User: The target is dihydrodipicolinate reductase from Rhodobacterales.

Target sequence: MKLSGFLKALAVGITLTVPAMAQQVGRITSEEVFRAYALNRLWLADGGQVEIFADGRLRADWGGRILNAQWQWDAQRQMMCREGDFDGAARPYECQIISLTETGMSISRFEGRGPTFRFVEAVE

Starting minibinder: MYDGYSDEELGEMAAEYFVENFPDVEMDYDGLVDYFADNSDEARDFLEEYMDDPEAAYDYLTI

The predicted pose of the binder on its target:
Amino acid sequence: MKLSGFLKALAVGITLTVPAMAQQVGRITSEEVFRAYALNRLWLADGGQVEIFADGRLRADWGGRILNAQWQWDAQRQMMCREGDFDGAARPYECQIISLTETGMSISRFEGRGPTFRFVEAVE
Amino acid sequence: MYDGYSDEELGEMAAEYFVENFPDVEMDYDGLVDYFADNSDEARDFLEEYMDDPEAAYDYLTI
């Protein structure tokens, strides 16, 4: 009876953390992260604001002039691409680099080769 | 109006327009040349519409 095996070595080290789905500062390279962090938020910049919707719409307001666009994610380019209309003028299909920043989000025009716009999320 | 220019020429013209008219906007000139040379129809349409209207062209720089 005394040798029939009480083993007390059942220490399960709980070193597992929740998987690091924490947003990281840097370029967004996947549609999953883009949808998680950029969509359905009001983004404010100097002189304007933008919303990107899960249903494929993108709307921006620049001093009362309105961009209405459709967006899609391009996995090969790792970019958000949009096409639409700005106050009656065509906005051609263009892919843009989206990045998370410490204060919010940034968008770099012309496949990352153009100007970068920096946004903070509006708070209610 | 911008007929007769090569893709590279249109790329240089469009990129030069941006850096000359918007000096306070951070841009990569060489990258813009390559972008517009690869998208020379966009470069041509931009130049035709905005060459003489930099205020409206500044709105084009929005996202």

Expert: All structures and outcomes here are computed, and none has been checked by experiment.

User: What does mutating the binder's Phe18 to Trp do?

Expert: It is predicted to destabilize the complex. In the first helix, Phe18 rests against the target's Phe110, and the larger indole also reaches Pro115. However, binder Leu61 loses its backbone hydrogen bond to target Arg109, and binder Glu42 leaves target Pro92, so the added bulk may disturb the fit elsewhere. The starting design remains the running best.

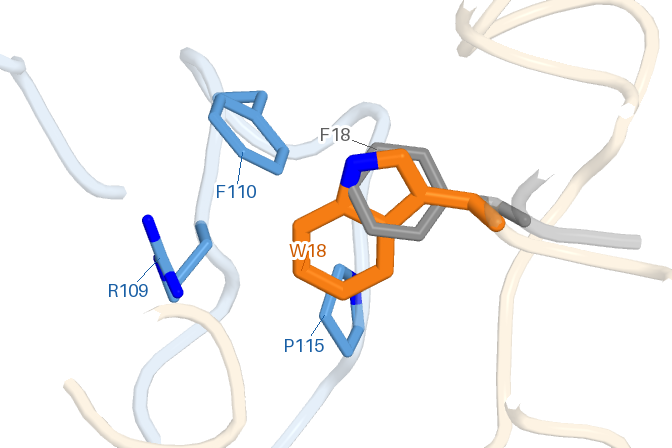
Phe18 to Trp near Arg109, Phe110 and Pro115, with the old side chain gray, the new one orange and target residues blue. Dashes in these pictures mark polar contacts in a single prediction; the discussion ignores those that don't recur across predictions.

User: And Asp59 to Leu, in the fourth helix?

Expert: This mutation is predicted to stabilize the complex, and the mutant becomes the running best. Asp59 forms a salt bridge with the target's Arg65, touches Phe86 and makes a backbone hydrogen bond to Arg91. Leucine gives up the salt bridge but keeps the rest, and lies against target Trp62 and Arg65. Nonpolar contact beside these aromatic rings appears to be worth more than the charge pair.

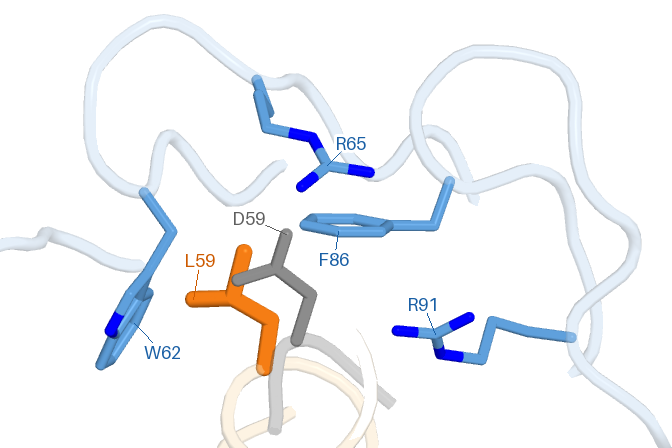
Asp59 to Leu among the target's Trp62, Arg65, Phe86 and Arg91.

User: What about Ala56 to Ser in the same helix?

Expert: Predicted stability is essentially unchanged, so Ala56 stays. Both side chains only graze the target's Arg65, and the added hydroxyl finds no steady partner on the target.

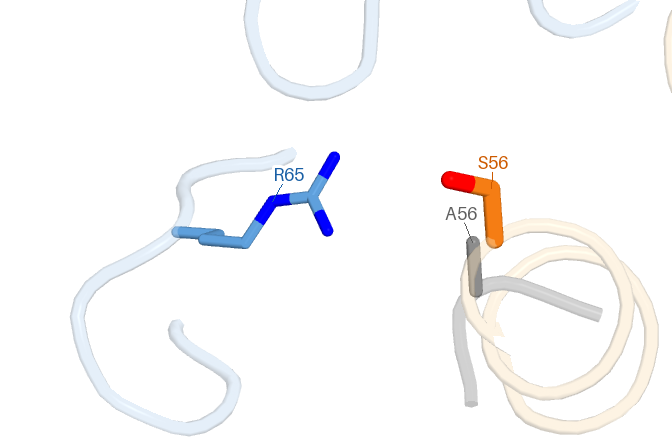
Ala56 to Ser beside the target's Arg65.

User: How does Asn39 to Asp fare together with Leu61 to Phe?

Expert: The pair is predicted to destabilize the complex strongly. Loop residue 39 loses its faint contact with the target's Arg113. In the fourth helix, Phe61 keeps leucine's backbone bond to target Arg109 and its contact with Pro115, adding Phe110 and Phe117. Yet the binder's Val25, Tyr35 and Glu42 each lose contact with a target partner. The ring may crowd its neighbors, though the two mutations cannot be judged separately.

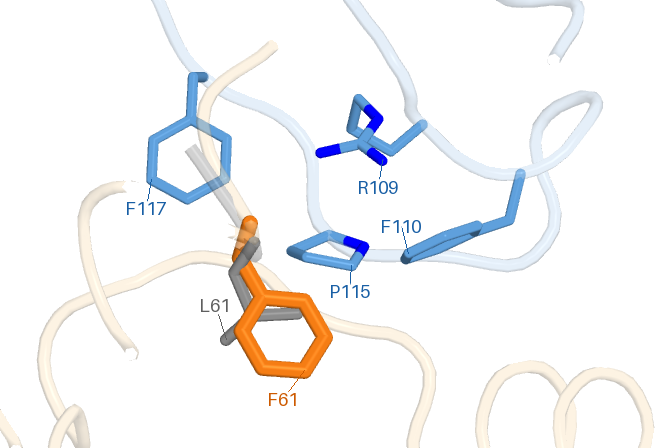
Leu61 to Phe with the target's Arg109, Phe110, Pro115 and Phe117.

User: Suppose Leu61 goes to Glu, along with Asp34 to Trp.

Expert: The predicted destabilization is large, and the binder shifts on the target. Residue 34, in the second helix, only brushes target Arg113 in either form. Glu61 loses leucine's links to target Arg109 and Pro115, making a backbone bond to Trp62 instead, while binder Leu59 leaves target Trp62 and Arg65. A charge probably suits this nonpolar spot poorly, but Trp34 may contribute too.

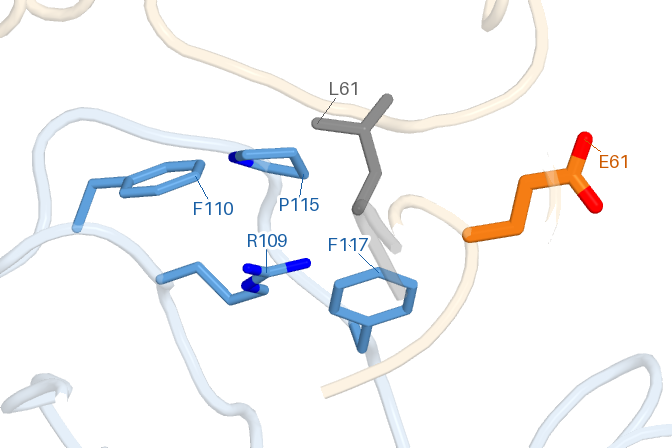
Leu61 to Glu with the target's Arg109, Phe110, Pro115 and Phe117.

User: What happens with Met27 to Gln?

Expert: The complex is predicted to be much less stable. From the loop after the first helix, Met27 lies against the target's Pro115, which glutamine hardly reaches. The two side chains are similar in length, so the likely problem is putting a polar amide where a greasy group covers the proline ring.

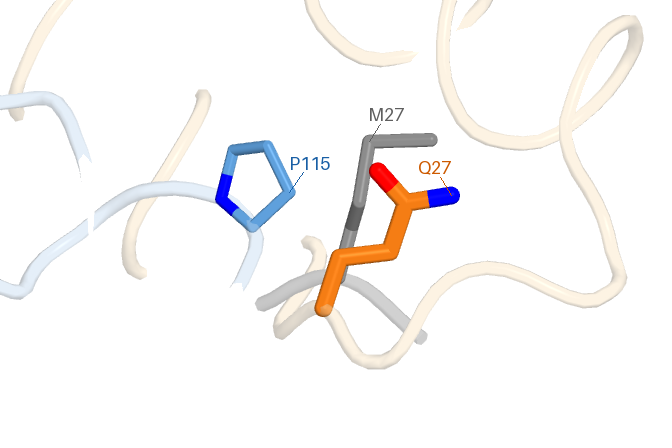
Met27 to Gln beside the target's Pro115.

User: And Asp34 to Gln combined with Tyr60 to Phe?

Expert: Together they are predicted to destabilize the complex greatly. Residue 34 stays marginal to target Arg113. Tyr60, in the fourth helix, contacts the target's Arg91 and Phe110 and makes a backbone bond to Arg109. Phe60 keeps Arg91, now with a backbone bond, and meets Phe86, but loses Phe110 and Arg109. The hydroxyl may help position the ring, although this mutant does not isolate its effect.

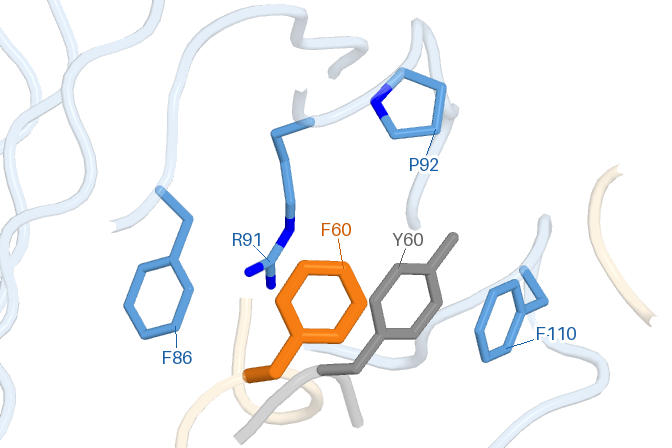
Tyr60 to Phe with the target's Phe86, Arg91, Pro92 and Phe110.

User: What does Leu32 to Thr do in the second helix?

Expert: It is predicted to destabilize the complex. Leu32 covers the target's Phe110 and Gly114. Threonine keeps Phe110 and hydrogen-bonds to the backbone of Arg113, but loses Gly114. Binder Tyr35 also leaves target Glu111 and Arg113, and binder Tyr60 leaves Phe110. The new polar bonding apparently cannot make up for the looser packing.

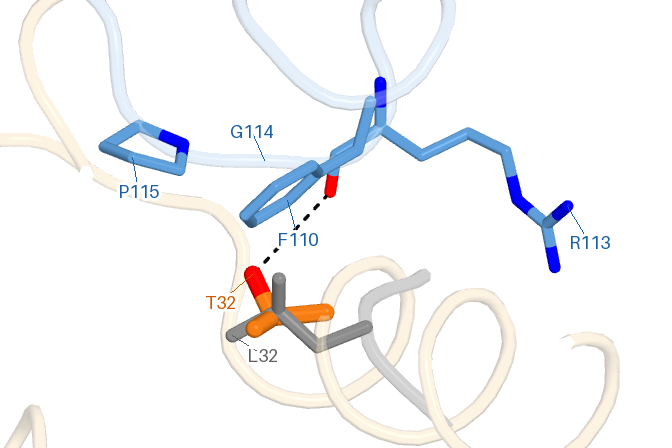
Leu32 to Thr with the target's Phe110, Arg113, Gly114 and Pro115.

User: One turn along, what about Phe36 to Trp?

Expert: Predicted stability drops sharply. Either ring contacts the target's Phe110, but with tryptophan, binder Tyr35 loses target Glu111 and binder Glu42 loses target Pro92. The indole may be too large here, and new contacts from binder Glu26 to target Thr116 and Arg118 do not compensate.

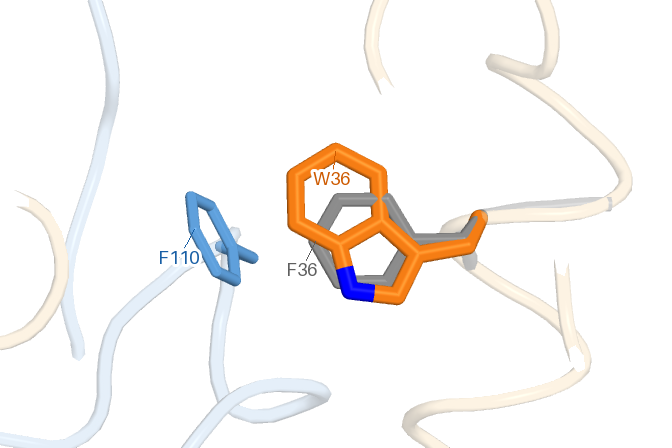
Phe36 to Trp beside the target's Phe110, with the old binder laid onto the new pose.

User: How about Tyr35 to Thr with Tyr58 to Trp?

Expert: This mutant is predicted to destabilize the complex severely. Tyr35, in the second helix, spans the target's Phe110, Glu111 and Arg113, whereas Tyr58, in the fourth, has no consistent target partner. The mutant cannot be placed reliably on the target, so its contacts are unknown. Losing the broad ring at 35 is a plausible cause, but Trp58 cannot be excluded.

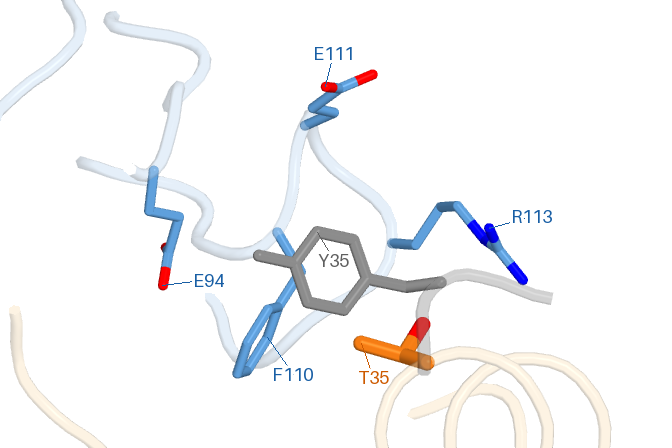
Tyr35 to Thr with the target's Glu94, Phe110, Glu111 and Arg113.

User: And Tyr35 to Leu with Ala56 to Asn?

Expert: A large destabilization is predicted here too, again with no dependable binding arrangement. Ala56 only skims the target's Arg65 and tolerates serine, so suspicion falls on position 35, which both unplaceable mutants alter. That is an inference, since each carries a second mutation.

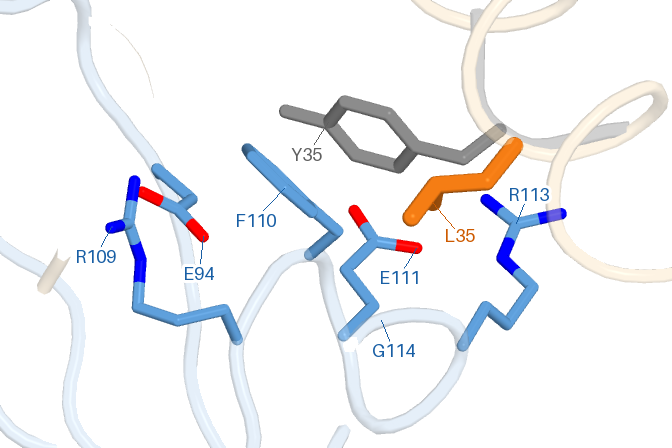
Tyr35 to Leu, laid onto the earlier design's pose, with the target's Glu94, Arg109, Phe110, Glu111, Arg113 and Gly114.

User: What does Val25 to Met do?

Expert: It leaves the predicted stability about where it is. This loop valine touches the target's Pro115, and methionine extends to Phe117 as well, while binder Asp38 loses a salt bridge to target Arg113. Either nonpolar side chain seems acceptable, and the running best keeps valine.

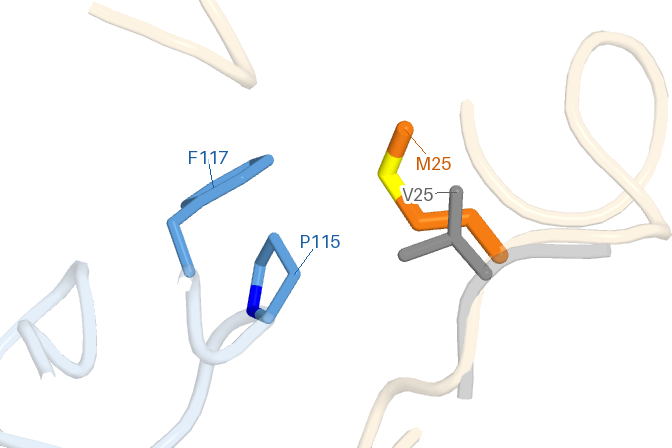
Val25 to Met beside the target's Pro115 and Phe117.

User: And Glu42 to Trp, in the third helix?

Expert: The mutation is predicted to destabilize the complex. Glu42 sits against the target's Pro92, whereas tryptophan contacts Phe110 instead. Binder Tyr60 loses its own contact with Phe110, and binder Asp38 its salt bridge with target Arg113. The indole may be competing for a surface that is already well covered.

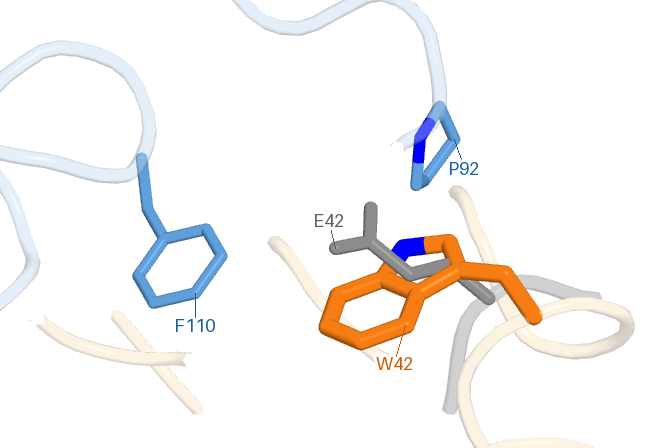
Glu42 to Trp with the target's Pro92 and Phe110.

User: What about Glu49 to Asp with Leu61 to Tyr?

Expert: The prediction is a strongly destabilized complex. Residue 49, in the third helix, has no steady target partner in either form. Tyr61 retains the backbone bond to target Arg109 but loses Pro115, and the binder's Tyr35, Glu42 and Leu59 each lose a contact. All three replacements of Leu61 fare badly, which suggests that leucine fits best, though each comes with another mutation.

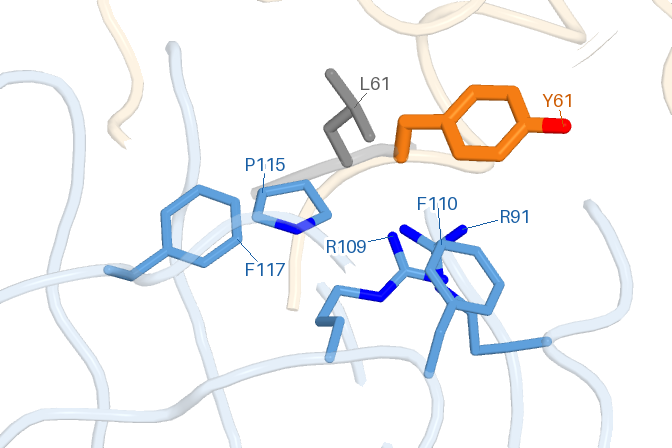
Leu61 to Tyr with the target's Arg91, Arg109, Phe110, Pro115 and Phe117.

User: What happens with Ile63 to Ala, at the binder's C-terminus?

Expert: It is predicted to stabilize the complex greatly, making this mutant the running best, with Leu59 retained. Ile63 contacts the target's Ala60, Trp62, Leu67 and Phe86 and makes a backbone bond to Arg82. Alanine keeps Trp62, Phe86 and that bond while giving up the others. The contacts alone do not explain the gain, but a smaller side chain may let the terminus settle more comfortably.

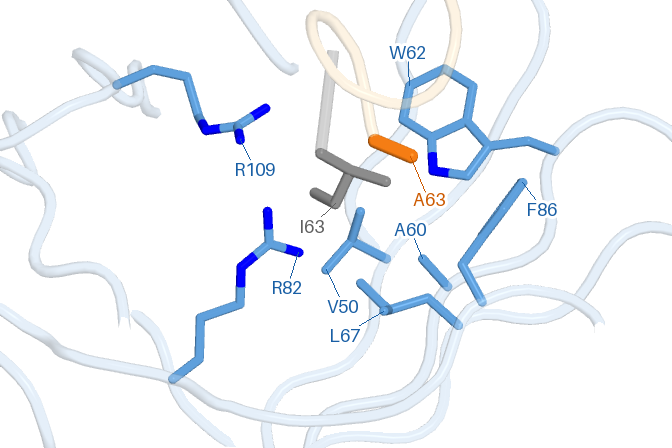
Ile63 to Ala with the target's Val50, Ala60, Trp62, Leu67, Arg82, Phe86 and Arg109.

User: And from there, Ala63 to Glu?

Expert: That is predicted to destabilize the complex, so alanine stays. Glutamate keeps alanine's contacts and adds salt bridges with the target's Arg82 and Arg91. Its length, and the cost of stripping water from a charge beside target Trp62 and Phe86, may outweigh those attractions.

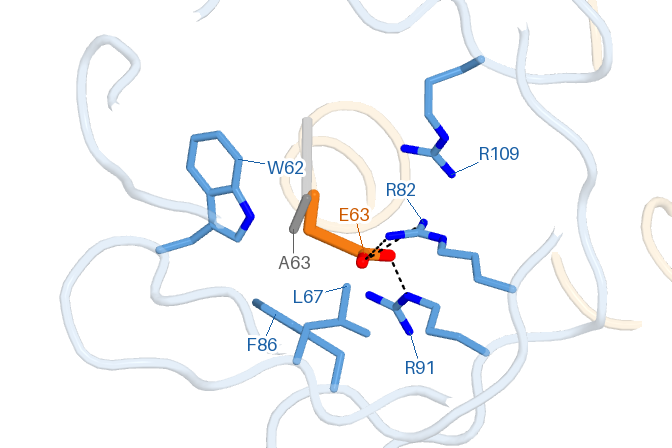
Ala63 to Glu with the target's Trp62, Leu67, Arg82, Phe86, Arg91 and Arg109.

User: How about Thr62 to Ile together with Ala63 to Val?

Expert: The pair is predicted to stabilize the complex, and both mutations enter the running best. At the end of the fourth helix, binder Thr62 touches the target's Phe117, and isoleucine adds the target's Trp62. Val63 keeps alanine's contacts and regains target Leu67, with less bulk than the original isoleucine. Both add nonpolar surface against nonpolar partners, a likely reason for the gain, though neither can be credited alone.

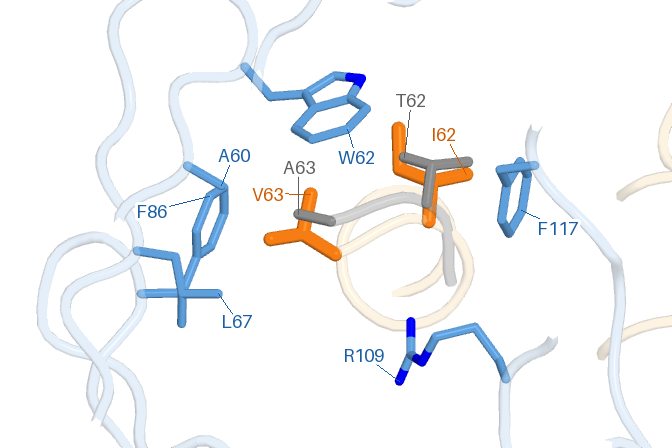
Thr62 to Ile and Ala63 to Val with the target's Ala60, Trp62, Leu67, Phe86, Arg109 and Phe117.

User: What does Tyr35 to Leu do on its own?

Expert: It is predicted to destabilize the complex strongly. Leucine still reaches the target's Phe110, Glu111 and Arg113, so the identity of its partners does not explain the loss. Tyrosine's flat ring and hydroxyl may suit this mixed aromatic and charged surface better. With no second mutation involved, this supports the earlier suspicion about position 35, and tyrosine stays.

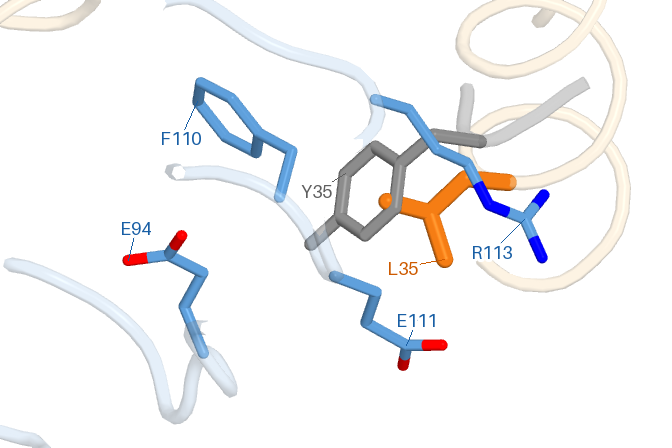
Tyr35 to Leu with the target's Glu94, Phe110, Glu111 and Arg113.

User: Which design is best overall, and what does this target want from a binder?

Expert: The best differs from the start by Asp59 to Leu, Thr62 to Ile and Ile63 to Val. It is predicted to form a much more stable complex, with a confidently modelled interface.

Final sequence: MYDGYSDEELGEMAAEYFVENFPDVEMDYDGLVDYFADNSDEARDFLEEYMDDPEAAYLYLIV

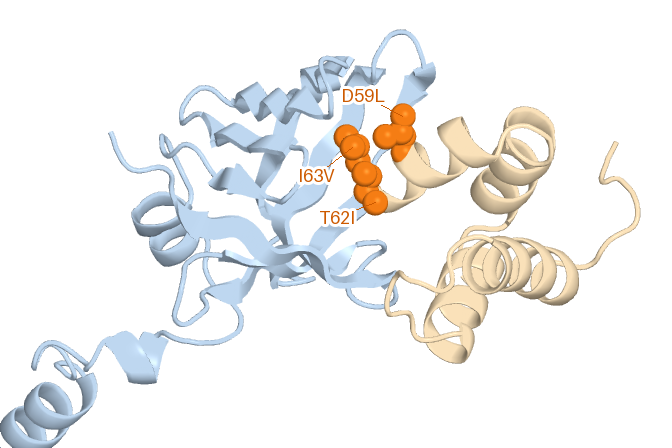
The whole final complex, with the target pale blue, the binder pale orange and side chains that differ from the start as orange spheres.

The predictions favor a nonpolar binder C-terminus against the target's Trp62, Leu67, Phe86 and Phe117: leucine at 59, and isoleucine at 62 paired with valine at 63. Alanine also serves well at 63, where isoleucine and glutamate do worse. Binder Tyr60 and Leu61 are probably best kept, with their backbone bonds to target Arg109.

Around the target's Phe110, they favor the binder's Leu32, Phe36 and aromatic Tyr35. Target Pro115 is best met by nonpolar side chains, methionine at binder position 27 and valine or methionine at 25.

They disfavor tryptophan at binder positions 18, 36 and 42, and polar replacements at 27 and 32. Salt bridges from 59 or 63 are also best avoided, since well-sized nonpolar side chains are predicted to do better there despite the nearby target arginines.